# Shaping a minibinder against a DUF402 protein

The target is a DUF402 domain-containing protein from Nocardiopsaceae, possibly one domain of a longer chain. Its binding site combines an exposed strand with neighboring loops and helices.

Target sequence: MRLPRFTRSSRGEPPDRAASAPAESAEHRDRRESRRAFANEQGWHFAERAPHAIQGWPRTALPPGPLGRVRNEVTGFHAGRPFRVFDYEVSGAEPIIVYAVGLPRHVPYVYVQDREGGAHDLFVESRDRRYALAVLGDAVRADIREGAITDLVLDRDRLICTGTHASPSAIVSRLDALTTLVGHITDDVWTEWGSSP

Starting binder, 85 residues: MSEELRRILEEKREYILEHIERLIYSDGEITEEEYRRSKIREIEERMEDGKKIINVRYGDKIIEVIAFIEEDILFAQSRIRRRRR

In silico complex, binder last:
Amino acid sequence: MRLPRFTRSSRGEPPDRAASAPAESAEHRDRRESRRAFANEQGWHFAERAPHAIQGWPRTALPPGPLGRVRNEVTGFHAGRPFRVFDYEVSGAEPIIVYAVGLPRHVPYVYVQDREGGAHDLFVESRDRRYALAVLGDAVRADIREGAITDLVLDRDRLICTGTHASPSAIVSRLDALTTLVGHITDDVWTEWGSSP
Amino acid sequence: MSEELRRILEEKREYILEHIERLIYSDGEITEEEYRRSKIREIEERMEDGKKIINVRYGDKIIEVIAFIEEDILFAQSRIRRRRR
């Protein structure tokens, strides 16, 4: 049996800006193939590179420093919501995993942090405290704590969250937690602060 | 209640500084070299009307954070501006 390689050209895709980068390590290759297999099993779409995925994102949703690379992106639907999940690679650091889950409406920016510490559970950045408090009702606060969600951003049509565990079970578990959280945001938020794309 | 706000800010100081570090990119791109050379240089704090005003200098940027507590949440509102001109 013979497989033509001309479709292998990937010719319709422009060169990645990392075209002169060092040869890929075995660890990177294994992570890519594992992610691809996971996506195929779930019926989700896989892309090796997705630099446009973070276009227009608030910088507070990503680690400090120059923009990293978006690798091993999976896109699909979970619990009726569109999502994307990808590795975010910054030179000299361990990759992190980034989740984005679609919202029912476009909403204002809010940043939420729940890292272990002090007397108060949450650190929140928002230009509109009424909006932030409306998003962070008791159920959503419980979701953040129970899901160990350390950094959460809502902005426009998306909820963004980072993590460190990239196994298939960790990804499904985080998608479950995030889609549940979105469902606990009361309709008043979407009505009062939401807009159509 | 400024005493409790001050205590809470001390407890969360490292997390607040991490967030502020991310804010430096909200005003524009910087290179990896510039990032490696840059660091938070000065932190000035004052109380005003029951809120804490924090001014942080990072290179030629000044990040202003207004912090207060409501419903057991530490809120922040931020703005980035450049030094002079």
């Amino acid at each position: 049996m013979r497989l033509p390689r001309f479709t292998r050209s990937s010719r319709g895709e422009p060169p990645d800006r990392a075209a002169s980068a060092p040869a890929e390590s075995a660890e990177h290759r294994d992570r890519r193939e594992s992610r691809r297999a996971f996506a195929n099993e779930q019926g989700w779409h896989f892309a090796e590179r997705a630099p446009h995925a973070i276009q227009g994102w608030p910088r507070t949703a990503l680690p400090p420093g120059p923009l990293g690379r978006v690798r091993n992106e999976v896109t699909g639907f979970h619990a009726g919501r569109p999502f994307r999940v990808f590795d975010y690679e910054v030179s000299g650091a361990e990759p992190i995993i980034v989740y984005a889950v679609g919202l029912p409406r476009h909403v204002p920016y809010v940043y939420v942090q729940d890292r272990e510490g002090g007397a108060h559970d949450l650190f929140v950045e928002s230009r509109d405290r009424r909006y932030a408090l409306a998003v962070l009702g008791d159920a959503v606060r419980a979701d953040i704590r129970e899901g160990a969600i350390t950094d959460l951003v809502l902005d426009r049509d998306r909820l963004i969250c980072t993590g460190t565990h990239a196994s298939p079970s960790a990804i499904v578990s985080r998608l479950d937690a995030l889609t549940t959280l979105v469902g606990h945001i009361t309709d008043d938020v979407w009505t009062e602060w939401g807009s159509s794309p | 209640m400024s005493e409790e706000l001050r205590r809470i800010l001390e407890e969360k100081r490292e997390y607040i500084l991490e967030h502020i570090e991310r804010l430096i990119y909200s005003d524009g791109e910087i290179t990896e070299e510039e990032y490696r050379r840059s660091k938070i240089r000065e932190i000035e704090e004052r109380m005003e009307d029951g809120k804490k005003i924090i001014n942080v200098r990072y290179g030629d940027k000044i990040i202003e954070v207004i912090a207060f507590i409501e419903e057991d949440i530490l809120f922040a509102q931020s703005r980035i501006r450049r030094r002079r001109r």

The binder's fourth strand pairs with the target's strand around L122 to S126. Its first helix lies alongside, reaching from the target's H120 across F123 to the loop at P64. Every structure and every effect on binding described here is computed by prediction, not measured.

## Trial 1: E21→G

The replacement E21→G, in the binder's first helix, is predicted to be harmful. The glutamate rests against the target's P64, whereas glycine makes no lasting contact, and the binder's E18 loses its salt bridge to the target's R115. Glycine's flexibility may loosen this helix. E21 stays.

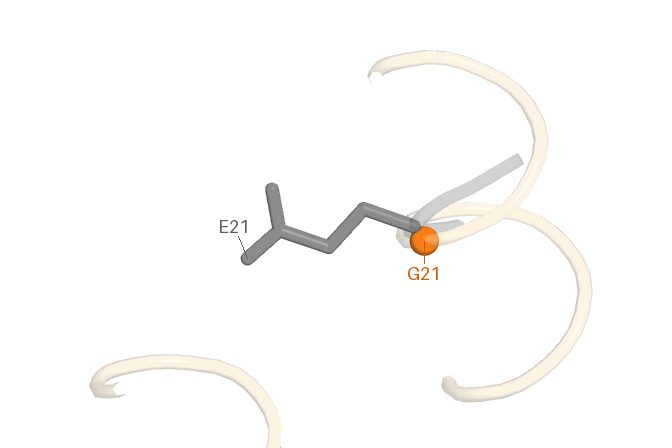
E21→G, with the old binder overlaid on the new pose and no target residue near enough to draw; close-ups show old side chains in gray, new ones in orange and target residues in blue. Throughout, dashed lines are the polar contacts of just the one model drawn; a bond that most other predictions lack is treated as absent in the text.

## Trial 2: E11→D

Shortening a first-helix side chain with E11→D is predicted to be harmless. Aspartate keeps the charge but no longer reaches the target's G118, suggesting that this contact contributes little. Without a gain, the starting binder remains the best design so far.

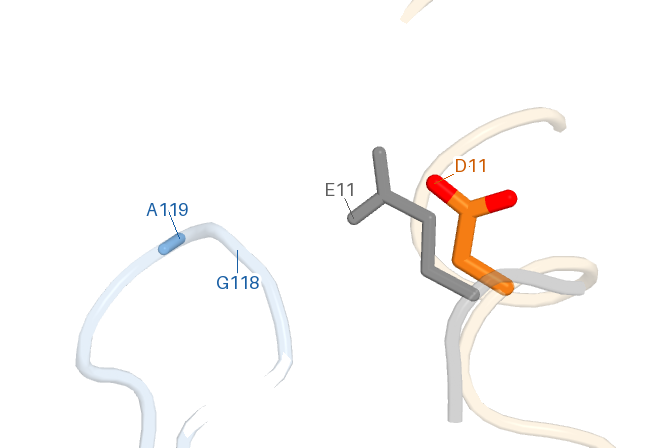
E11→D beside the target's G118 and A119.

## Trial 3: E70→Y

In the binder's third strand, E70→Y is predicted to leave binding about the same. Glutamate forms a salt bridge with the target's R129 and touches L133. Tyrosine lies against both, so its ring may compensate for the lost charge pairing. E70 is retained.

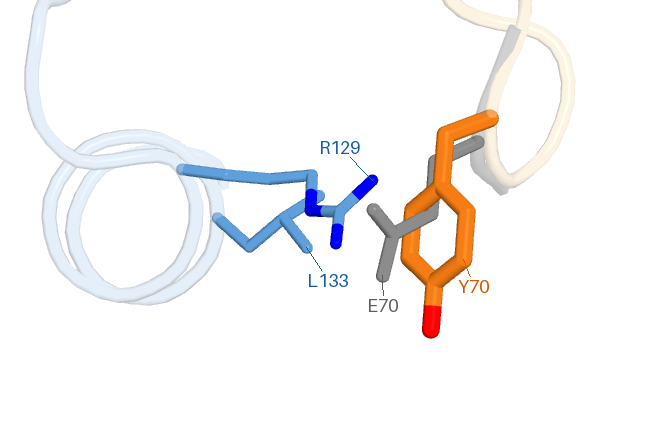
E70→Y with the target's R129 and L133.

## Trial 4: R7→W

R7→W, early in the first helix, is predicted to diminish binding. Arginine only grazes the target's A119, and tryptophan finds no consistent partner. Farther along, the binder's I16 and L23 lose touch with the target's F123 and T60, respectively. The helix may settle differently, but the local contacts do not explain the loss. R7 stays.

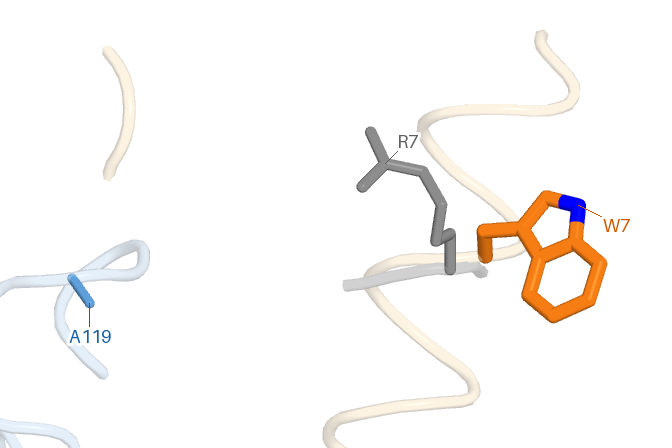
R7→W near the target's A119.

## Trial 5: Y15→W

The first-helix replacement Y15→W is predicted to boost binding. Tyrosine touches the target's Q113, R115 and E116. Tryptophan gives up E116, keeps the other two, adds a hydrogen bond to Q113 and extends over D121, L122 and F123.

Its broad indole ring, which carries a hydrogen-bond donor, probably suits this mixed polar and nonpolar patch. The gain comes even though the binder's E21 leaves the target's P64, hinting that trial 1 involved more than that contact. The W15 variant becomes the best design so far.

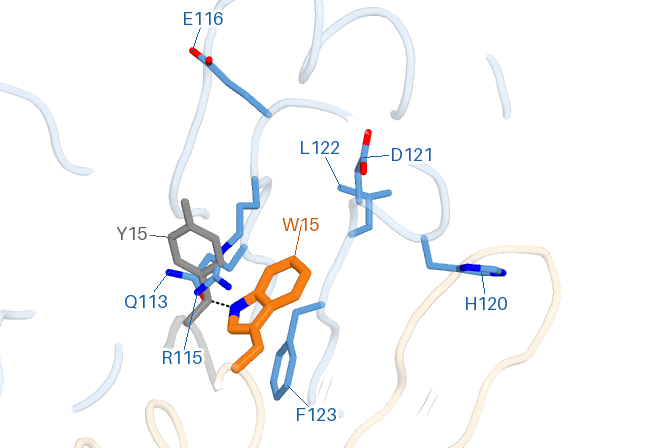
Y15→W among the target's Q113, R115, E116 and H120 to F123.

## Trial 6: K12→I and H19→K

Together, K12→I and H19→K in the first helix are predicted to destabilize the complex severely. Isoleucine loses K12's contact with the target's H120, including a hydrogen bond to its backbone. At position 19, histidine touches the target's Y111, F123 and E125 and hydrogen-bonds to E125; lysine offers only a salt bridge to E125.

The binder also shifts, and its W15 loses the target's Q113 and D121. A new charge pair does not rescue the design, though the damage cannot be assigned to either replacement alone. Both are dropped.

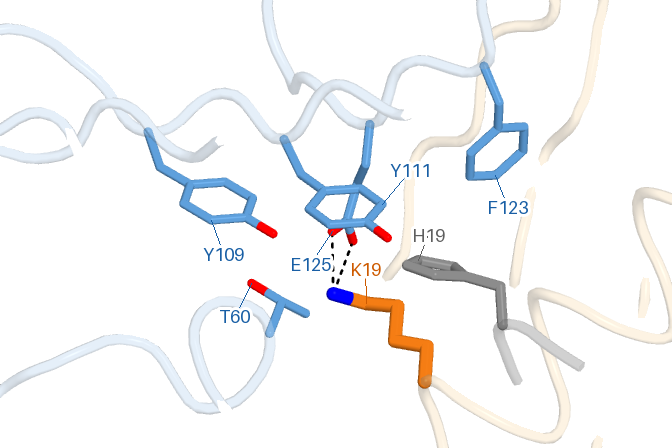
H19→K with the target's T60, Y109, Y111, F123 and E125.

## Trial 7: H19→N and I69→V

Pairing H19→N with the third-strand replacement I69→V is predicted to be harmful. Asparagine keeps the target's F123 and hydrogen-bonds to Q113, but loses Y111 and E125. The smaller valine only brushes the target's H120, which isoleucine rests against. Either loss could matter, and neither replacement is kept.

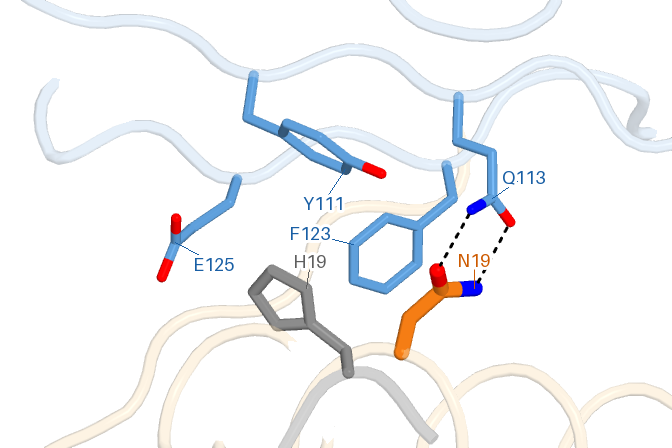
H19→N with the target's Y111, Q113, F123 and E125.

## Trial 8: W15→R

With W15→R, the complex is predicted to be destabilized. Arginine hydrogen-bonds to the target's Y111 and Q113 and still touches R115 and F123, but no longer covers D121 and L122. It also brings a positive charge close to R115. Reduced coverage and repulsion plausibly outweigh the added hydrogen bonding, and W15 stays.

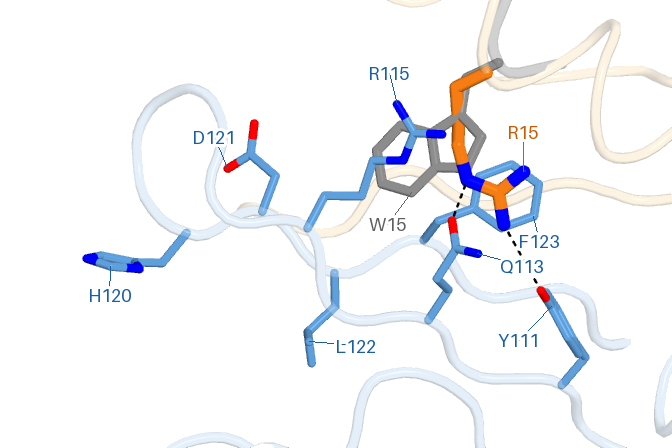
W15→R among the target's Y111, Q113, R115 and H120 to F123.

## Trial 9: W15→F

Binding is predicted to diminish with W15→F. Phenylalanine retains only the target's R115 and cannot donate the hydrogen bond to Q113, while the binder's E18 loses its salt bridge. Aromatic character alone seems insufficient: of the four residues tried here, tryptophan best combines reach with hydrogen bonding. It remains in place.

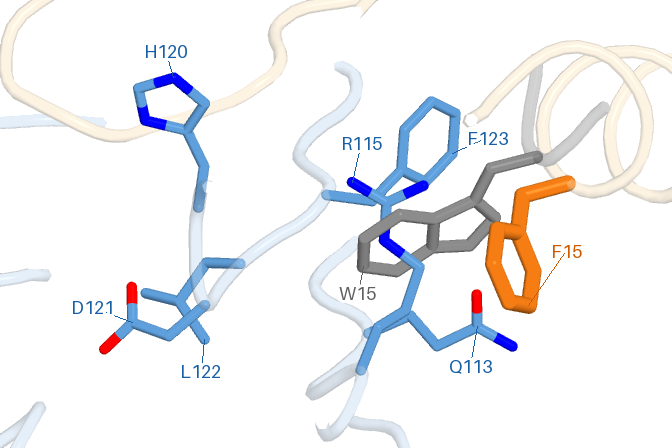
W15→F among the target's Q113, R115 and H120 to F123.

## Trial 10: Y25→R and S38→N

Y25→R, late in the first helix, and S38→N, in a binder loop, are jointly predicted to be helpful. Like tyrosine, arginine leans on the target's P64, and its backbone now hydrogen-bonds to that of G65. The binder's E29 gains contact with the target's G65 and P66, and its T31 with P66. Neither residue at position 38 touches the target consistently.

A closer fit around this target loop is a plausible explanation, although neither replacement is tested alone. Both join W15 in the best design so far.

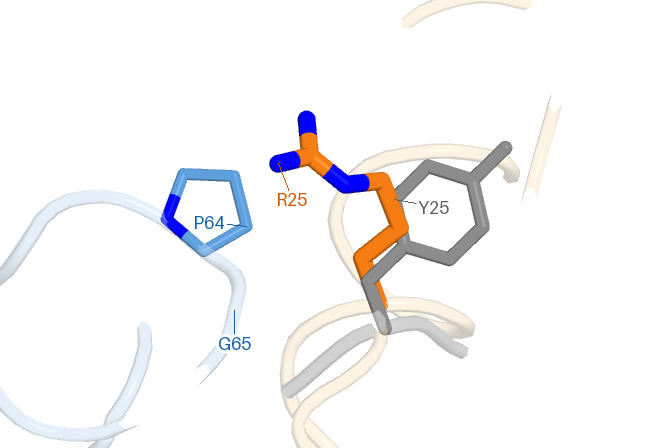
Y25→R beside the target's P64 and G65.

## Trial 11: M1→S and I43→M

The combination of M1→S at the binder's N-terminus and I43→M in its first strand is predicted to be harmless. Neither position engages the target before or after. The binder's E29 loses the target's G65 and P66 without apparent cost, so those contacts alone probably do not explain trial 10. Neither replacement is carried forward.

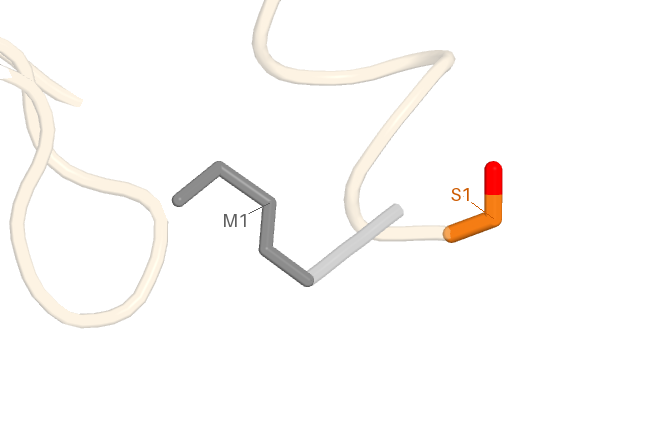
M1→S, with the old binder overlaid on the new pose and no target residue near enough to draw.

## Trial 12: H19→N and A76→G

H19→N combined with A76→G, in the fourth strand, is predicted to diminish binding sharply. Asparagine again trades the target's Y111 and E125 for Q113. Glycine preserves the backbone pairing with the target's V124 but lacks the methyl group that alanine sets against F123, and it may make the strand more flexible. Both are discarded.

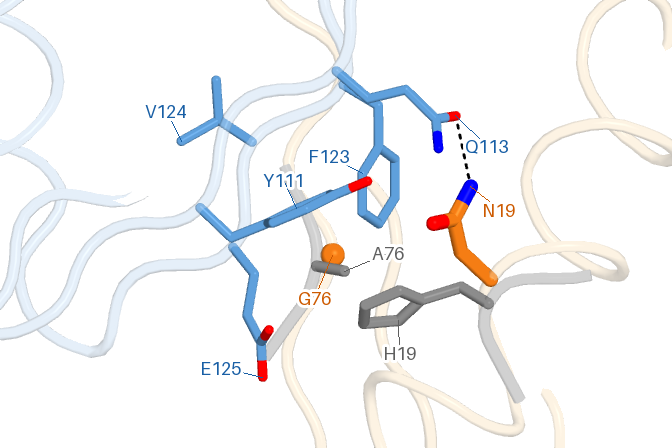
A76→G and H19→N with the target's Y111, Q113, F123, V124 and E125.

## Trial 13: H19→N

On its own, H19→N is predicted to be harmful. The same exchange of target partners occurs, and the binder's R22, R25 and E29 lose contacts with the target's P64–G65 loop. A hydrogen bond to Q113 appears to be a poor substitute for histidine's contacts.

The loss is smaller than in trial 12, which suggests that A76→G carries its own cost there. H19 stays.

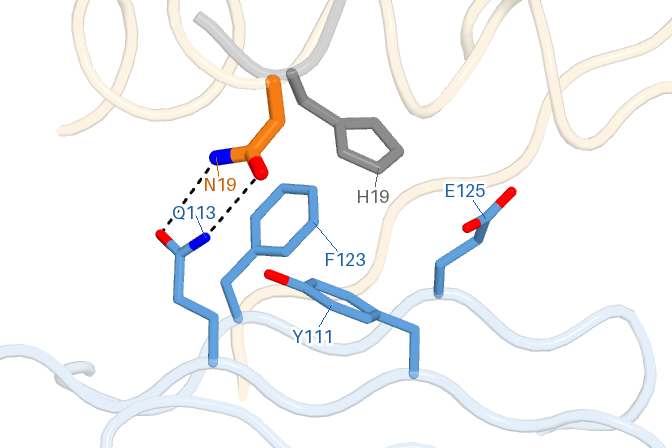
H19→N with the target's Y111, Q113, F123 and E125.

## Trial 14: H19→V

H19→V is predicted to destabilize the complex greatly. Valine touches only the target's F123, its side chain cannot hydrogen-bond, and the same loop contacts disappear. Among the residues tried here, only histidine both meets the aromatic pair Y111 and F123 and bonds to E125, which may explain its advantage. It is retained.

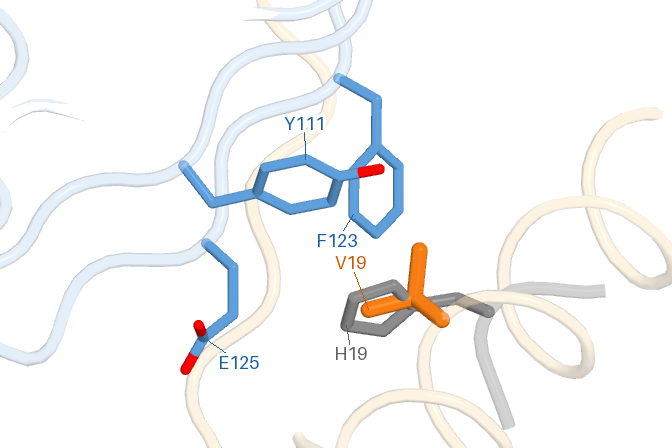
H19→V with the target's Y111, F123 and E125.

## Trial 15: R36→L

No appreciable change in binding is predicted for R36→L in the binder's second helix. Neither side chain has a lasting target contact, consistent with a position outside the interface. R36 stays.

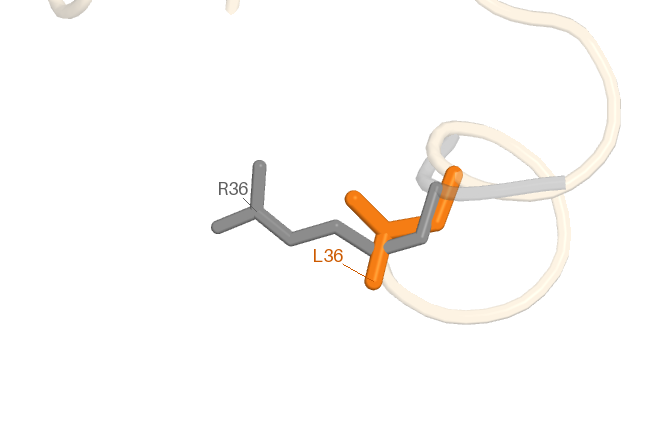
R36→L, with no target residue near enough to draw.

## What the target wants

The overall best design comes from trial 10 and carries Y15→W, Y25→R and S38→N. It is predicted to bind much better than the starting design, with a confidently modelled interface.

Final binder: MSEELRRILEEKREWILEHIERLIRSDGEITEEEYRRNKIREIEERMEDGKKIINVRYGDKIIEVIAFIEEDILFAQSRIRRRRR

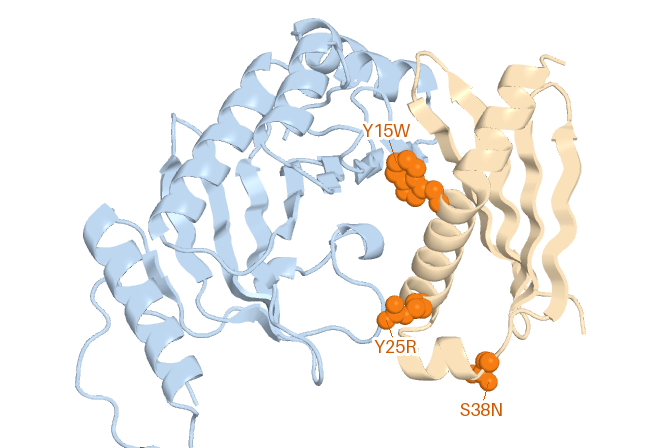
The final complex, with the target in pale blue, the binder in pale orange and side chains that differ from the start as orange spheres.

The predictions favor two ring-bearing hydrogen-bond donors on the binder's first helix: tryptophan at 15, spanning the target's Q113, R115 and D121 to F123, and histidine at 19, joining Y111, F123 and E125. They also favor R25 by the target's P64–G65 loop, though only as tested together with N38.

On the binder's fourth strand, L74 and A76 pair with the target's backbone and touch F123, where alanine appears preferable to glycine at 76. The nonpolar I73 and F75 cover the target's V124 and adjoining residues, although neither is varied. Binder position 70 accepts glutamate or tyrosine, and the replacements tried at 1, 11, 36 and 43 make little difference.

The predictions argue against glycine at binder position 21, tryptophan at 7, arginine or phenylalanine at 15, and giving up histidine at 19, even when the substitute offers a new polar contact.